User: What is the target?

Reply: It is a bacteriophage T5 Orf172 DNA-binding domain-containing protein from an unclassified Mesorhizobium, possibly just one domain of it. The binder is an 89-residue minibinder.

User: Here are the starting sequences.

Target: MTIIRKHGPRPVREDPGFVYVMTAEHGGVKIGMSTDPTRRCKAVNRNKAIKAVVVFQRHFADHDDAERLTHIALAKWRLSGEWYSCPVEAAVAAVEALPA

Binder: SPAVDRLYELLLRYADTDDPGVQSAIADEMTAILLEDPSLMLKAMLRYKRERGGDKRKLRKALDFAPSLMPEVVRQRARDAARSGTPPA

This is the structural model for those sequences.
């Protein structure tokens, strides 16, 4: 499966935004939410030697809810905070299975 | 699924109560169901969001609660899996 960023920025109002999947050079998969995952990734990389890359993002009407559901779906792989030991494909599948 | 239906009912009750004793009993029953199949939590939460997501306060209460059960469920299942490689007594 080729993983690429699915959507660019969208005009948003209420709680809309993206749930994103990032990978880091040192392993681990990060799940988070942002209205601009590309900018968020640049911020993550400025302050740490992590070298994270956004490999997937999906827009939701309520991205806070979607992120929380994703953390439930991936619970068995949780390392700490928002970082997971799952295969990237599992994280992408979990986000893709959620209602928009 | 009767198990998902029960989890959903328990989530409804959890969102409607502030009584810590009732909340603890709900958590215990949900944990027992999830020990058999942890994947049921997501199914129940998706149903809850679909059917009751209009009440944002209660939805957030449920979305904060459900993940809090998962660490113990995951730990217990990992413990059980490790023992399954041991010959029976």
């Amino acid at each position: 499966m080729t993983i690429i960023r699915k959507h660019g920025p969208r005009p948003v109002r209420e709680d809309p935004g993206f749930v994103y999947v990032m990978t880091a050079e040192h392993g681990g998969v990060k799940i988070g939410m942002s209205t601009d995952p590309t900018r968020r990734c640049k911020a993550v990389n400025r302050n740490k030697a992590i070298k994270a890359v956004v490999v997937f993002q999906r827009h939701f009407a309520d991205h806070d809810d979607a992120e929380r559901l994703t953390h439930i779906a991936l619970a068995k792989w949780r390392l700490s905070g928002e970082w997971y030991s799952c295969p990237v494909e599992a994280a992408v599948a979990a986000v893709e299975a959620l209602p928009a | 699924s009767p198990a998902v239906d029960r989890l959903y009912e328990l989530l409804l009750r959890y969102a409607d109560t502030d009584d810590p004793g009732v909340q603890s009993a709900i958590a215990d029953e949900m944990t027992a169901i999830l020990l058999e199949d942890p994947s049921l939590m997501l199914k129940a939460m998706l149903r809850y969001k679909r059917e009751r997501g209009g009440d944002k306060r209660k939805l957030r209460k449920a979305l904060d609660f459900a993940p809090s059960l998962m660490p113990e469920v995951v730990r217990q299942r990992a413990r059980d899996a490790a023992r399954s490689g041991t010959p029976p007594a």

Where is the site?

Reply: It centers on a target helix running from charged Asp64, Asp65 and Arg68 through nonpolar Leu69, Ile72, Ala73 and Ala75 to Lys76. The binder faces it with its third and fourth helices. All structures and outcomes here are predictions from modeled complexes, not measurements. Each design is compared with the parent sequence, the best so far, and only improvements are carried forward.

User: What does Ala66Lys, in the binder's fourth helix, do?

Reply: It is predicted to be severely damaging. Ala66 only grazes the target's Ile72, and with lysine no reliable complex emerges. A long, charged side chain may be hard to accommodate beside that nonpolar residue.

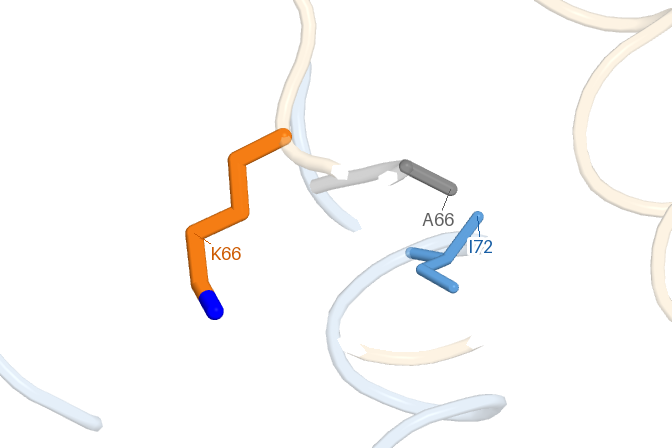
Ala66Lys near the target's Ile72, with the old side chain in gray, the new one in orange and target residues in blue. Throughout, dashed lines are the polar contacts of just the one model drawn; the description keeps to bonds found in a majority of the models.

User: And Met45Ser, in the third helix?

Reply: The calculation favors it, so it enters the parent sequence. Both side chains merely brush the target's Leu69 and Ile72, but the binder's Leu42 and Ala66 now rest against Ile72. The benefit may come from those neighbors settling in.

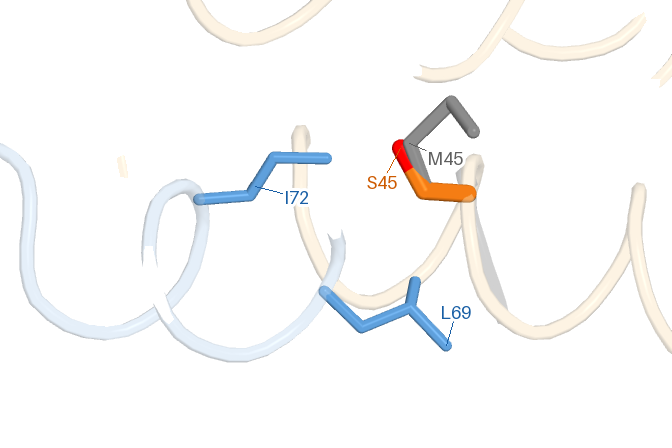
Met45Ser beside target Leu69 and Ile72, with the old binder laid onto the new pose.

User: How does Leu42Ile fare?

Reply: It is predicted to be strongly deleterious. Leu42, in the third helix, lies against the target's Ile72 and Ala73, while the isoleucine design has no dependable placement. Isoleucine branches closer to the backbone, which may fit poorly in this parent sequence.

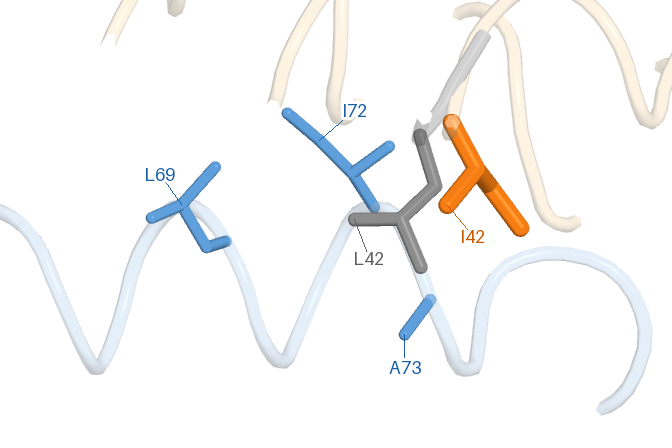
Leu42Ile overlaid on the earlier pose, with target Leu69, Ile72 and Ala73.

User: What about Asp64Arg, in the binder's fourth helix?

Reply: This edit is disfavored by the calculation. The binder's Asp64 forms a salt bridge with the target's Arg68. Arginine still touches Arg68 but puts positive charge beside positive charge. The binder's Arg60 also loses its contact with Arg68 and its salt bridge to the target's Asp64.

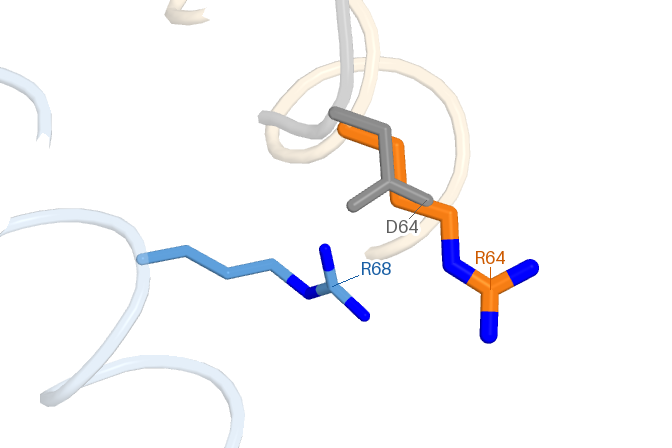
The binder's Asp64Arg edit next to target Arg68.

User: And Asp64Ser?

Reply: The prediction is that it is very damaging. Serine hydrogen-bonds to the target's Arg68, and the binder's Leu59 gains contact with target Asp65, but the salt bridge is gone. Both replacements suggest that negative charge matters here, though the contacts don't explain why serine fares worse than arginine.

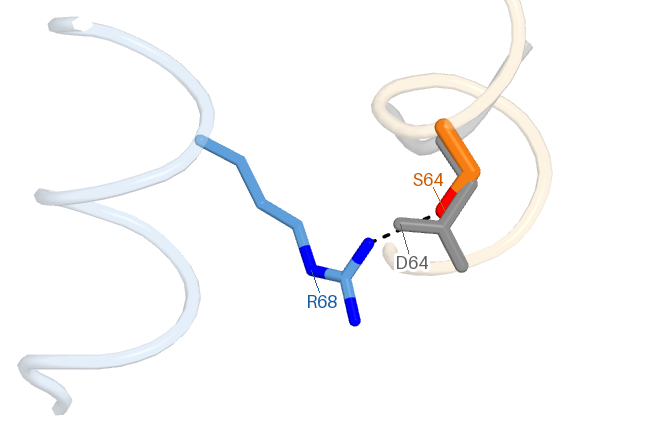
The binder's Asp64Ser edit next to target Arg68.

User: What happens with Arg60Leu, Leu63Ile and Met70Gln together?

Reply: The combination is heavily disfavored by the calculation. Along the fourth helix, Arg60 pairs with the target's Asp15, Asp62, Asp64 and Asp65, Leu63 sits against Asp65, Arg68 and Leu69, and Met70 covers Ala75. The edited binder finds no convincing position. Charge, shape and polarity change at once, so no single edit can be blamed.

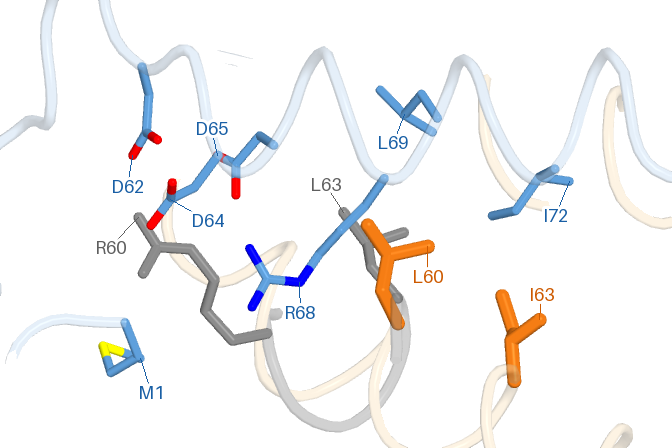
Arg60Leu and Leu63Ile overlaid on the earlier pose, with target residues including Asp62, Asp64, Asp65, Arg68 and Leu69.

User: What does Leu42Phe do?

Reply: It is predicted to be tolerated, leaving the parent sequence unchanged. The ring keeps the target's Ala73, gives up Ile72 and reaches Leu69, Ala97 and Leu98. The binder's Ser45 gains contact with Ile72, and its Lys49 replaces Leu46 against Leu69. There appears to be room for a larger nonpolar group, without a net gain.

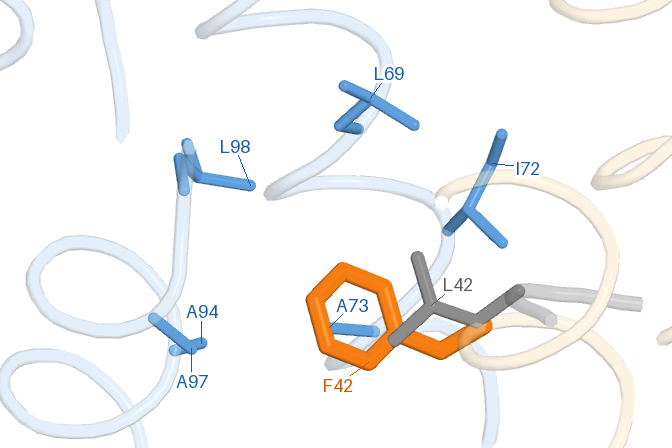
Leu42Phe among target Leu69, Ile72, Ala73, Ala94, Ala97 and Leu98.

User: How about Lys56Pro, in the fourth helix?

Reply: A strongly deleterious effect is predicted. Lys56 leans on the target's Val12 and forms salt bridges with Asp62 and Asp65. With proline, the complex cannot be modeled confidently. Proline removes the charge and reach, and may also disturb the helix.

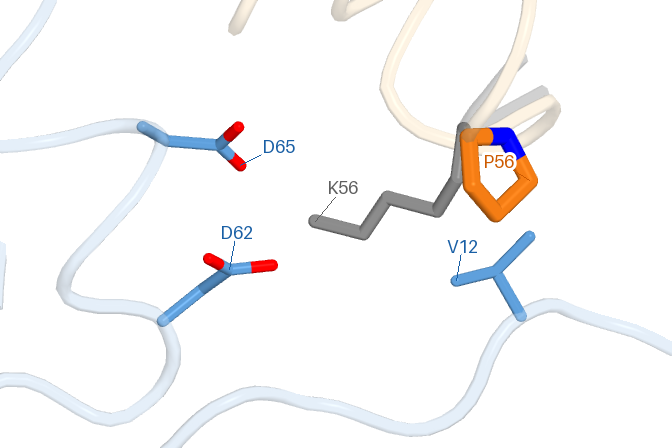
Lys56Pro overlaid on the earlier pose, with target Val12, Asp62 and Asp65.

User: And Leu63Val?

Reply: The calculation strongly disfavors it. Leu63 nestles among the target's Asp65, Arg68 and Leu69, and valine leaves the binder's placement uncertain. Being shorter and less suited to helices, valine probably cannot fill that space as well.

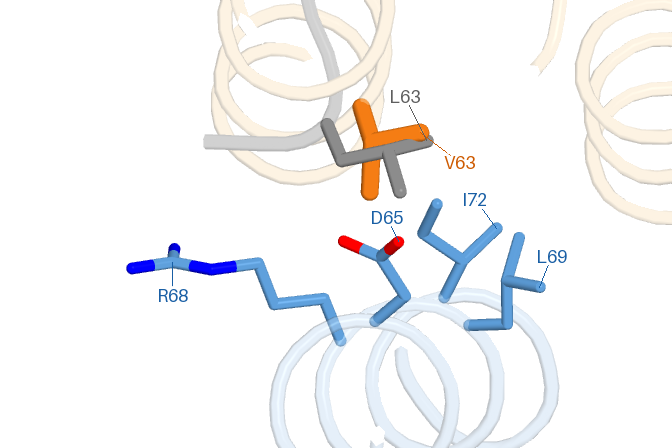
Leu63Val beside target Asp65, Arg68, Leu69 and Ile72.

User: What about Lys56Leu?

Reply: It is predicted to be highly damaging. No trustworthy arrangement replaces lysine's contacts with the target's Val12, Asp62 and Asp65. Leucine suits helices, so backbone disruption alone is unlikely to explain this position's sensitivity. An oily side chain may be a poor neighbor for the aspartates.

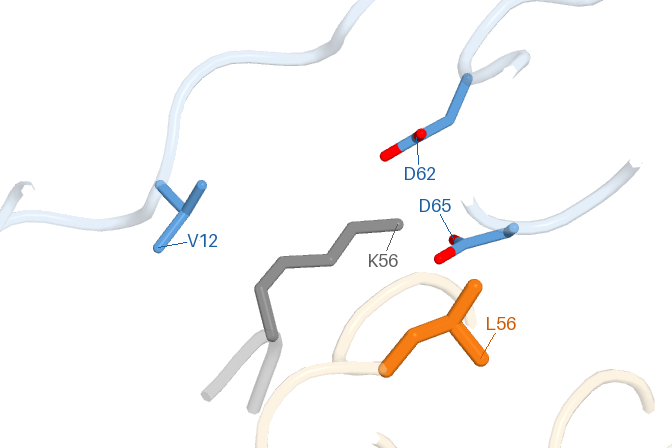
Lys56Leu overlaid on the earlier pose, with target Val12, Asp62 and Asp65.

User: How do Leu59Thr, Leu63Arg and Met70Trp do together?

Reply: They are predicted to be severely deleterious. In the parent sequence, Leu59 skims the target's Asp65, Leu63 meets Asp65, Arg68 and Leu69, and Met70 lies on Ala75. The design yields no reliable complex. Arginine near the target's Arg68 or bulky tryptophan over Ala75 could be responsible, but the effects cannot be separated.

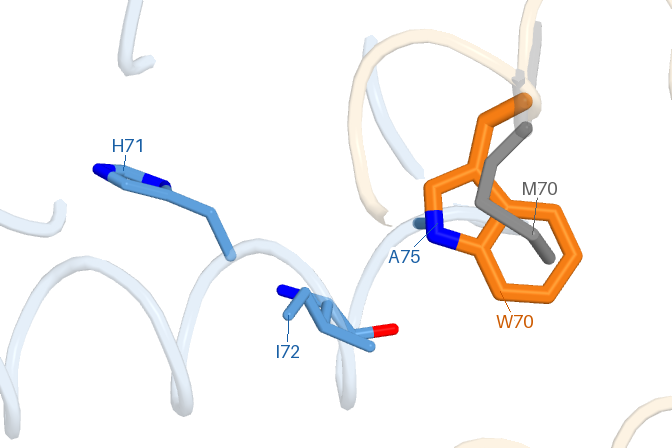
Met70Trp overlaid on the earlier pose, with target His71, Ile72 and Ala75.

User: What does Leu59Tyr do?

Reply: It is sharply disfavored by the calculation. Where leucine hardly reaches the target's Asp65, tyrosine presses against it and adds a hydrogen bond. The binder's Lys49 gains contact with target Leu69, while Lys56 loses its salt bridge to Asp65 and Ala66 loses its packing on Ile72. These mixed changes don't readily explain so large a drop.

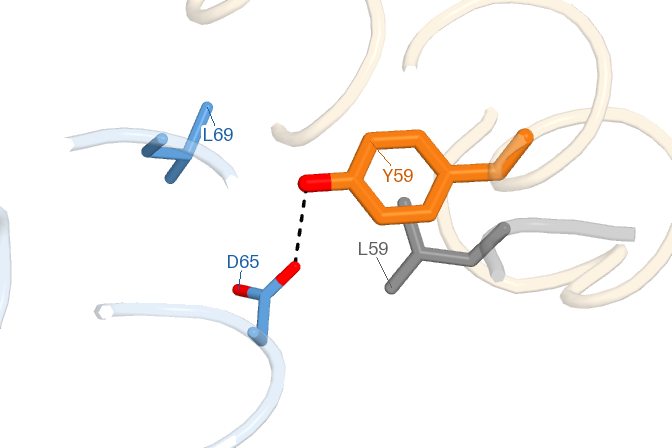
Leu59Tyr with target Asp65 and Leu69.

User: And Pro67Met, in the fourth helix?

Reply: This edit is predicted to be advantageous and joins the parent sequence. Proline meets only the target's Ile72, whereas methionine spans Arg68, His71 and Ile72. The binder's Leu59 also gains packing on target Asp65, and Val74 on Ala75. A long, flexible, nonpolar side chain probably covers this surface better, and removing proline may steady the helix.

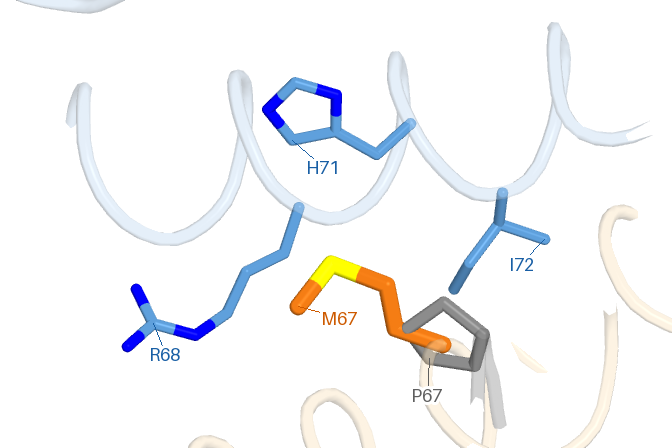
Pro67Met against target Arg68, His71 and Ile72.

User: What about Pro71Gln, further along that helix?

Reply: It is predicted to be neutral and is not kept. Glutamine rests on the target's Arg78, which proline scarcely touches. Meanwhile, the binder's Arg60 loses its salt bridge to target Asp65, and the binder's Asp64 loses packing on Arg68. The gain and losses may cancel.

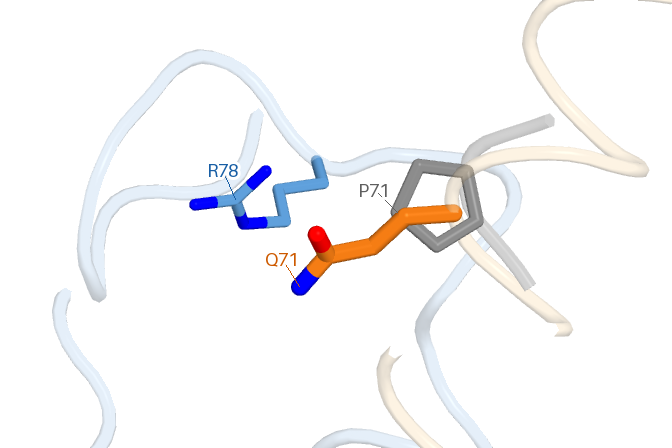
Pro71Gln beside target Arg78.

User: How does Lys56Ile fare?

Reply: The calculation disfavors it by a wide margin. Lysine's contacts with the target's Val12, Asp62 and Asp65 give way to an unresolved placement. As with proline and leucine, the likely problem is losing a long, positive side chain near acidic residues.

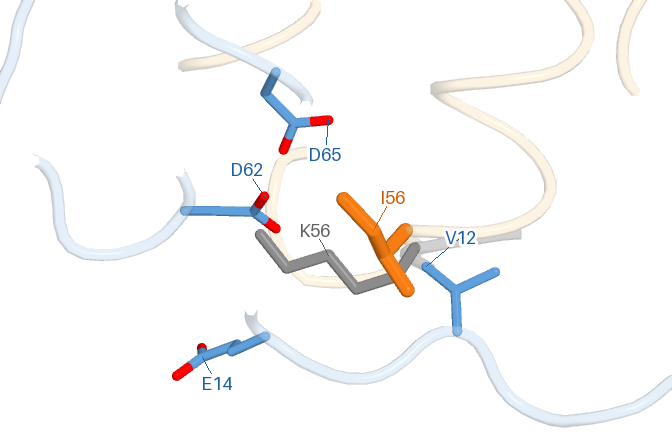
Lys56Ile overlaid on the earlier pose, with target Val12, Glu14, Asp62 and Asp65.

User: And Met41Phe, in the third helix?

Reply: It is predicted to be very damaging. Met41 lies against the target's Ile72, and phenylalanine produces no credible complex. Both are nonpolar, so the rigid ring may simply not fit where methionine can bend.

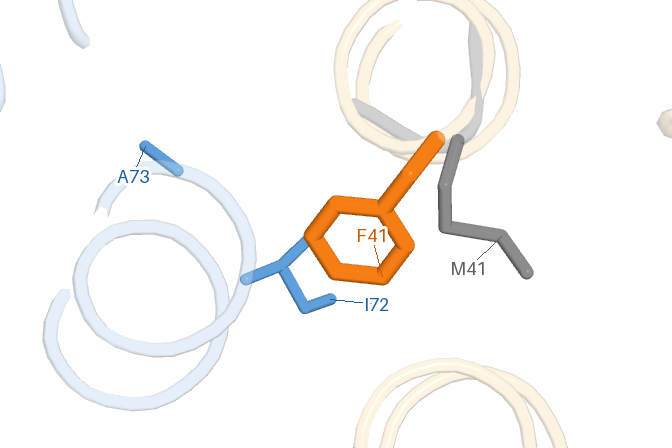
Met41Phe overlaid on the earlier pose, with target Ile72 and Ala73.

User: What happens with Leu42Ile, Ser45Met and Leu59Tyr together?

Reply: The combination is predicted to be beneficial and becomes the parent sequence. Ile42 keeps leucine's contacts with the target's Leu69 and Ala73, the restored Met45 only brushes Leu69 and Ile72, and Tyr59 adds a hydrogen bond to Asp65. The binder's Leu46 loses target Leu69 and Pro99, and Lys56 loses its salt bridge to Asp65.

The contacts don't explain the reversal: Leu42Ile and Leu59Tyr are each strongly disfavored alone, and Ser45Met undoes an earlier gain. The edits may depend on one another or on Met67, which those earlier designs lack, so none earns the credit individually.

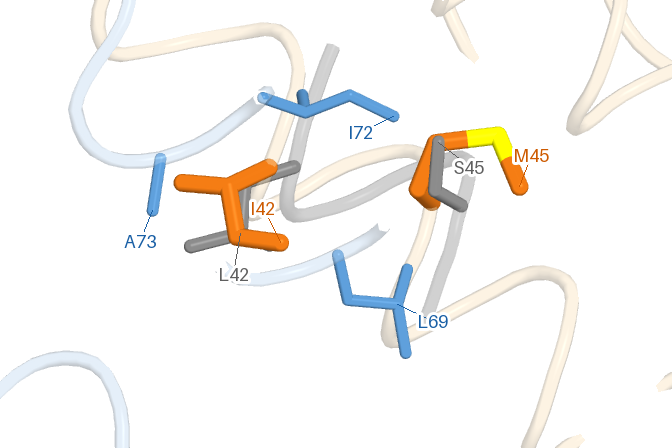
Leu42Ile and Ser45Met with target Leu69, Ile72 and Ala73.

User: What about Pro38Ala, Met67Tyr and Val74Ala?

Reply: Together they are predicted to be tolerated, and the parent sequence stays. Ala38, in the third helix, largely gives up proline's contact with the target's Lys76, and Ala74 no longer holds Ala75. Tyr67 covers Arg68, His71 and Ile72 as methionine does. The binder's Leu63 gains target Asp65, and Met70 gains Ile72, perhaps offsetting the losses at the edge.

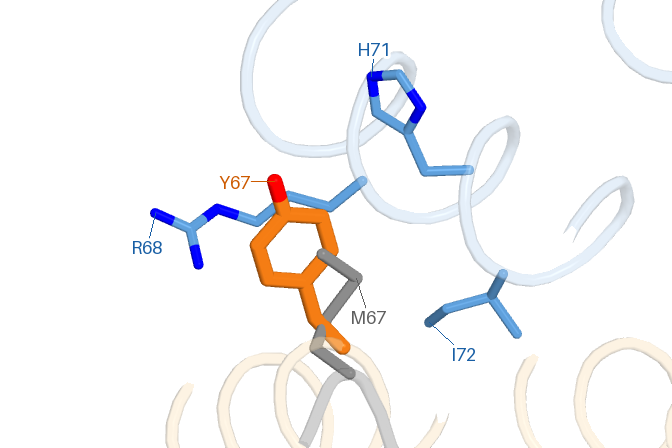
Met67Tyr against target Arg68, His71 and Ile72.

User: And Ala66Ser?

Reply: A neutral effect is predicted, so it is not carried forward. Serine, like alanine, only grazes the target's Ile72, while the binder's Met45 gains packing on Leu69. Given the lysine result, small size seems to matter here.

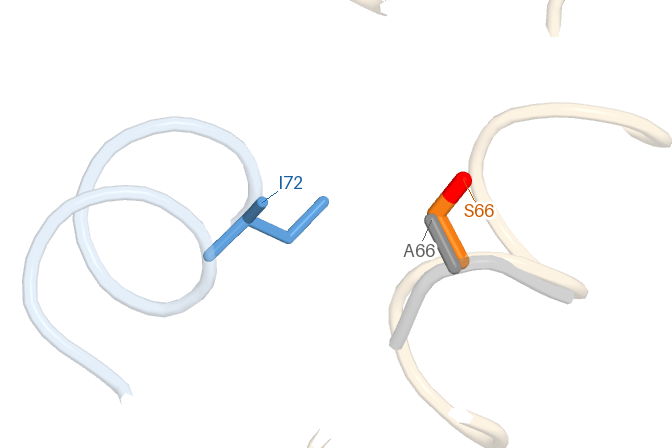
Ala66Ser near target Ile72.

User: Which design is best overall?

Reply: It is the one carrying Leu42Ile, Leu59Tyr and Pro67Met, with position 45 back at methionine. The calculation strongly favors it over the start and models its interface confidently.

Final binder: SPAVDRLYELLLRYADTDDPGVQSAIADEMTAILLEDPSLMIKAMLRYKRERGGDKRKYRKALDFAMSLMPEVVRQRARDAARSGTPPA

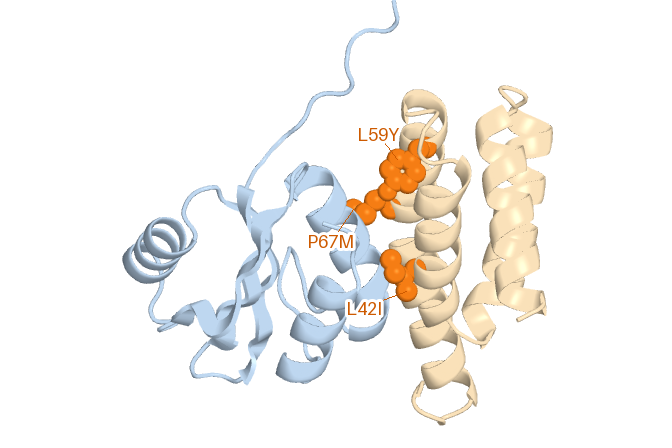
The whole final complex, with the target in pale blue, the binder in pale orange and side chains that differ from the start as orange spheres.

User: What does this target want from a binder?

Reply: The predictions favor a nonpolar core over the target's Leu69, Ile72 and Ala73, supplied by the binder's Met41, Leu63 and a hydrophobic residue at 42. Binder position 67 benefits from a large side chain, such as methionine, spanning target Arg68, His71 and Ile72. Position 66 appears best kept small. Met70 covers the target's Ala75, though its role is never tested alone.

Around that core, they favor the binder's Asp64 opposite target Arg68, and positive residues toward the target's acidic patch. In the final model, Lys49 pairs with target Asp65 and Arg60 with target Asp64. Lys56 is disfavored to replace in every attempt, although it finally contacts only Val12, so salt bridges may not be its whole role.

The predictions argue against a phenylalanine at binder position 41, nonpolar residues at 56, valine at 63, losing the acid at 64, and lysine at 66. Ile42 and Tyr59 are favored only together, alongside Met45 and Met67, so their value should not be assumed in another sequence.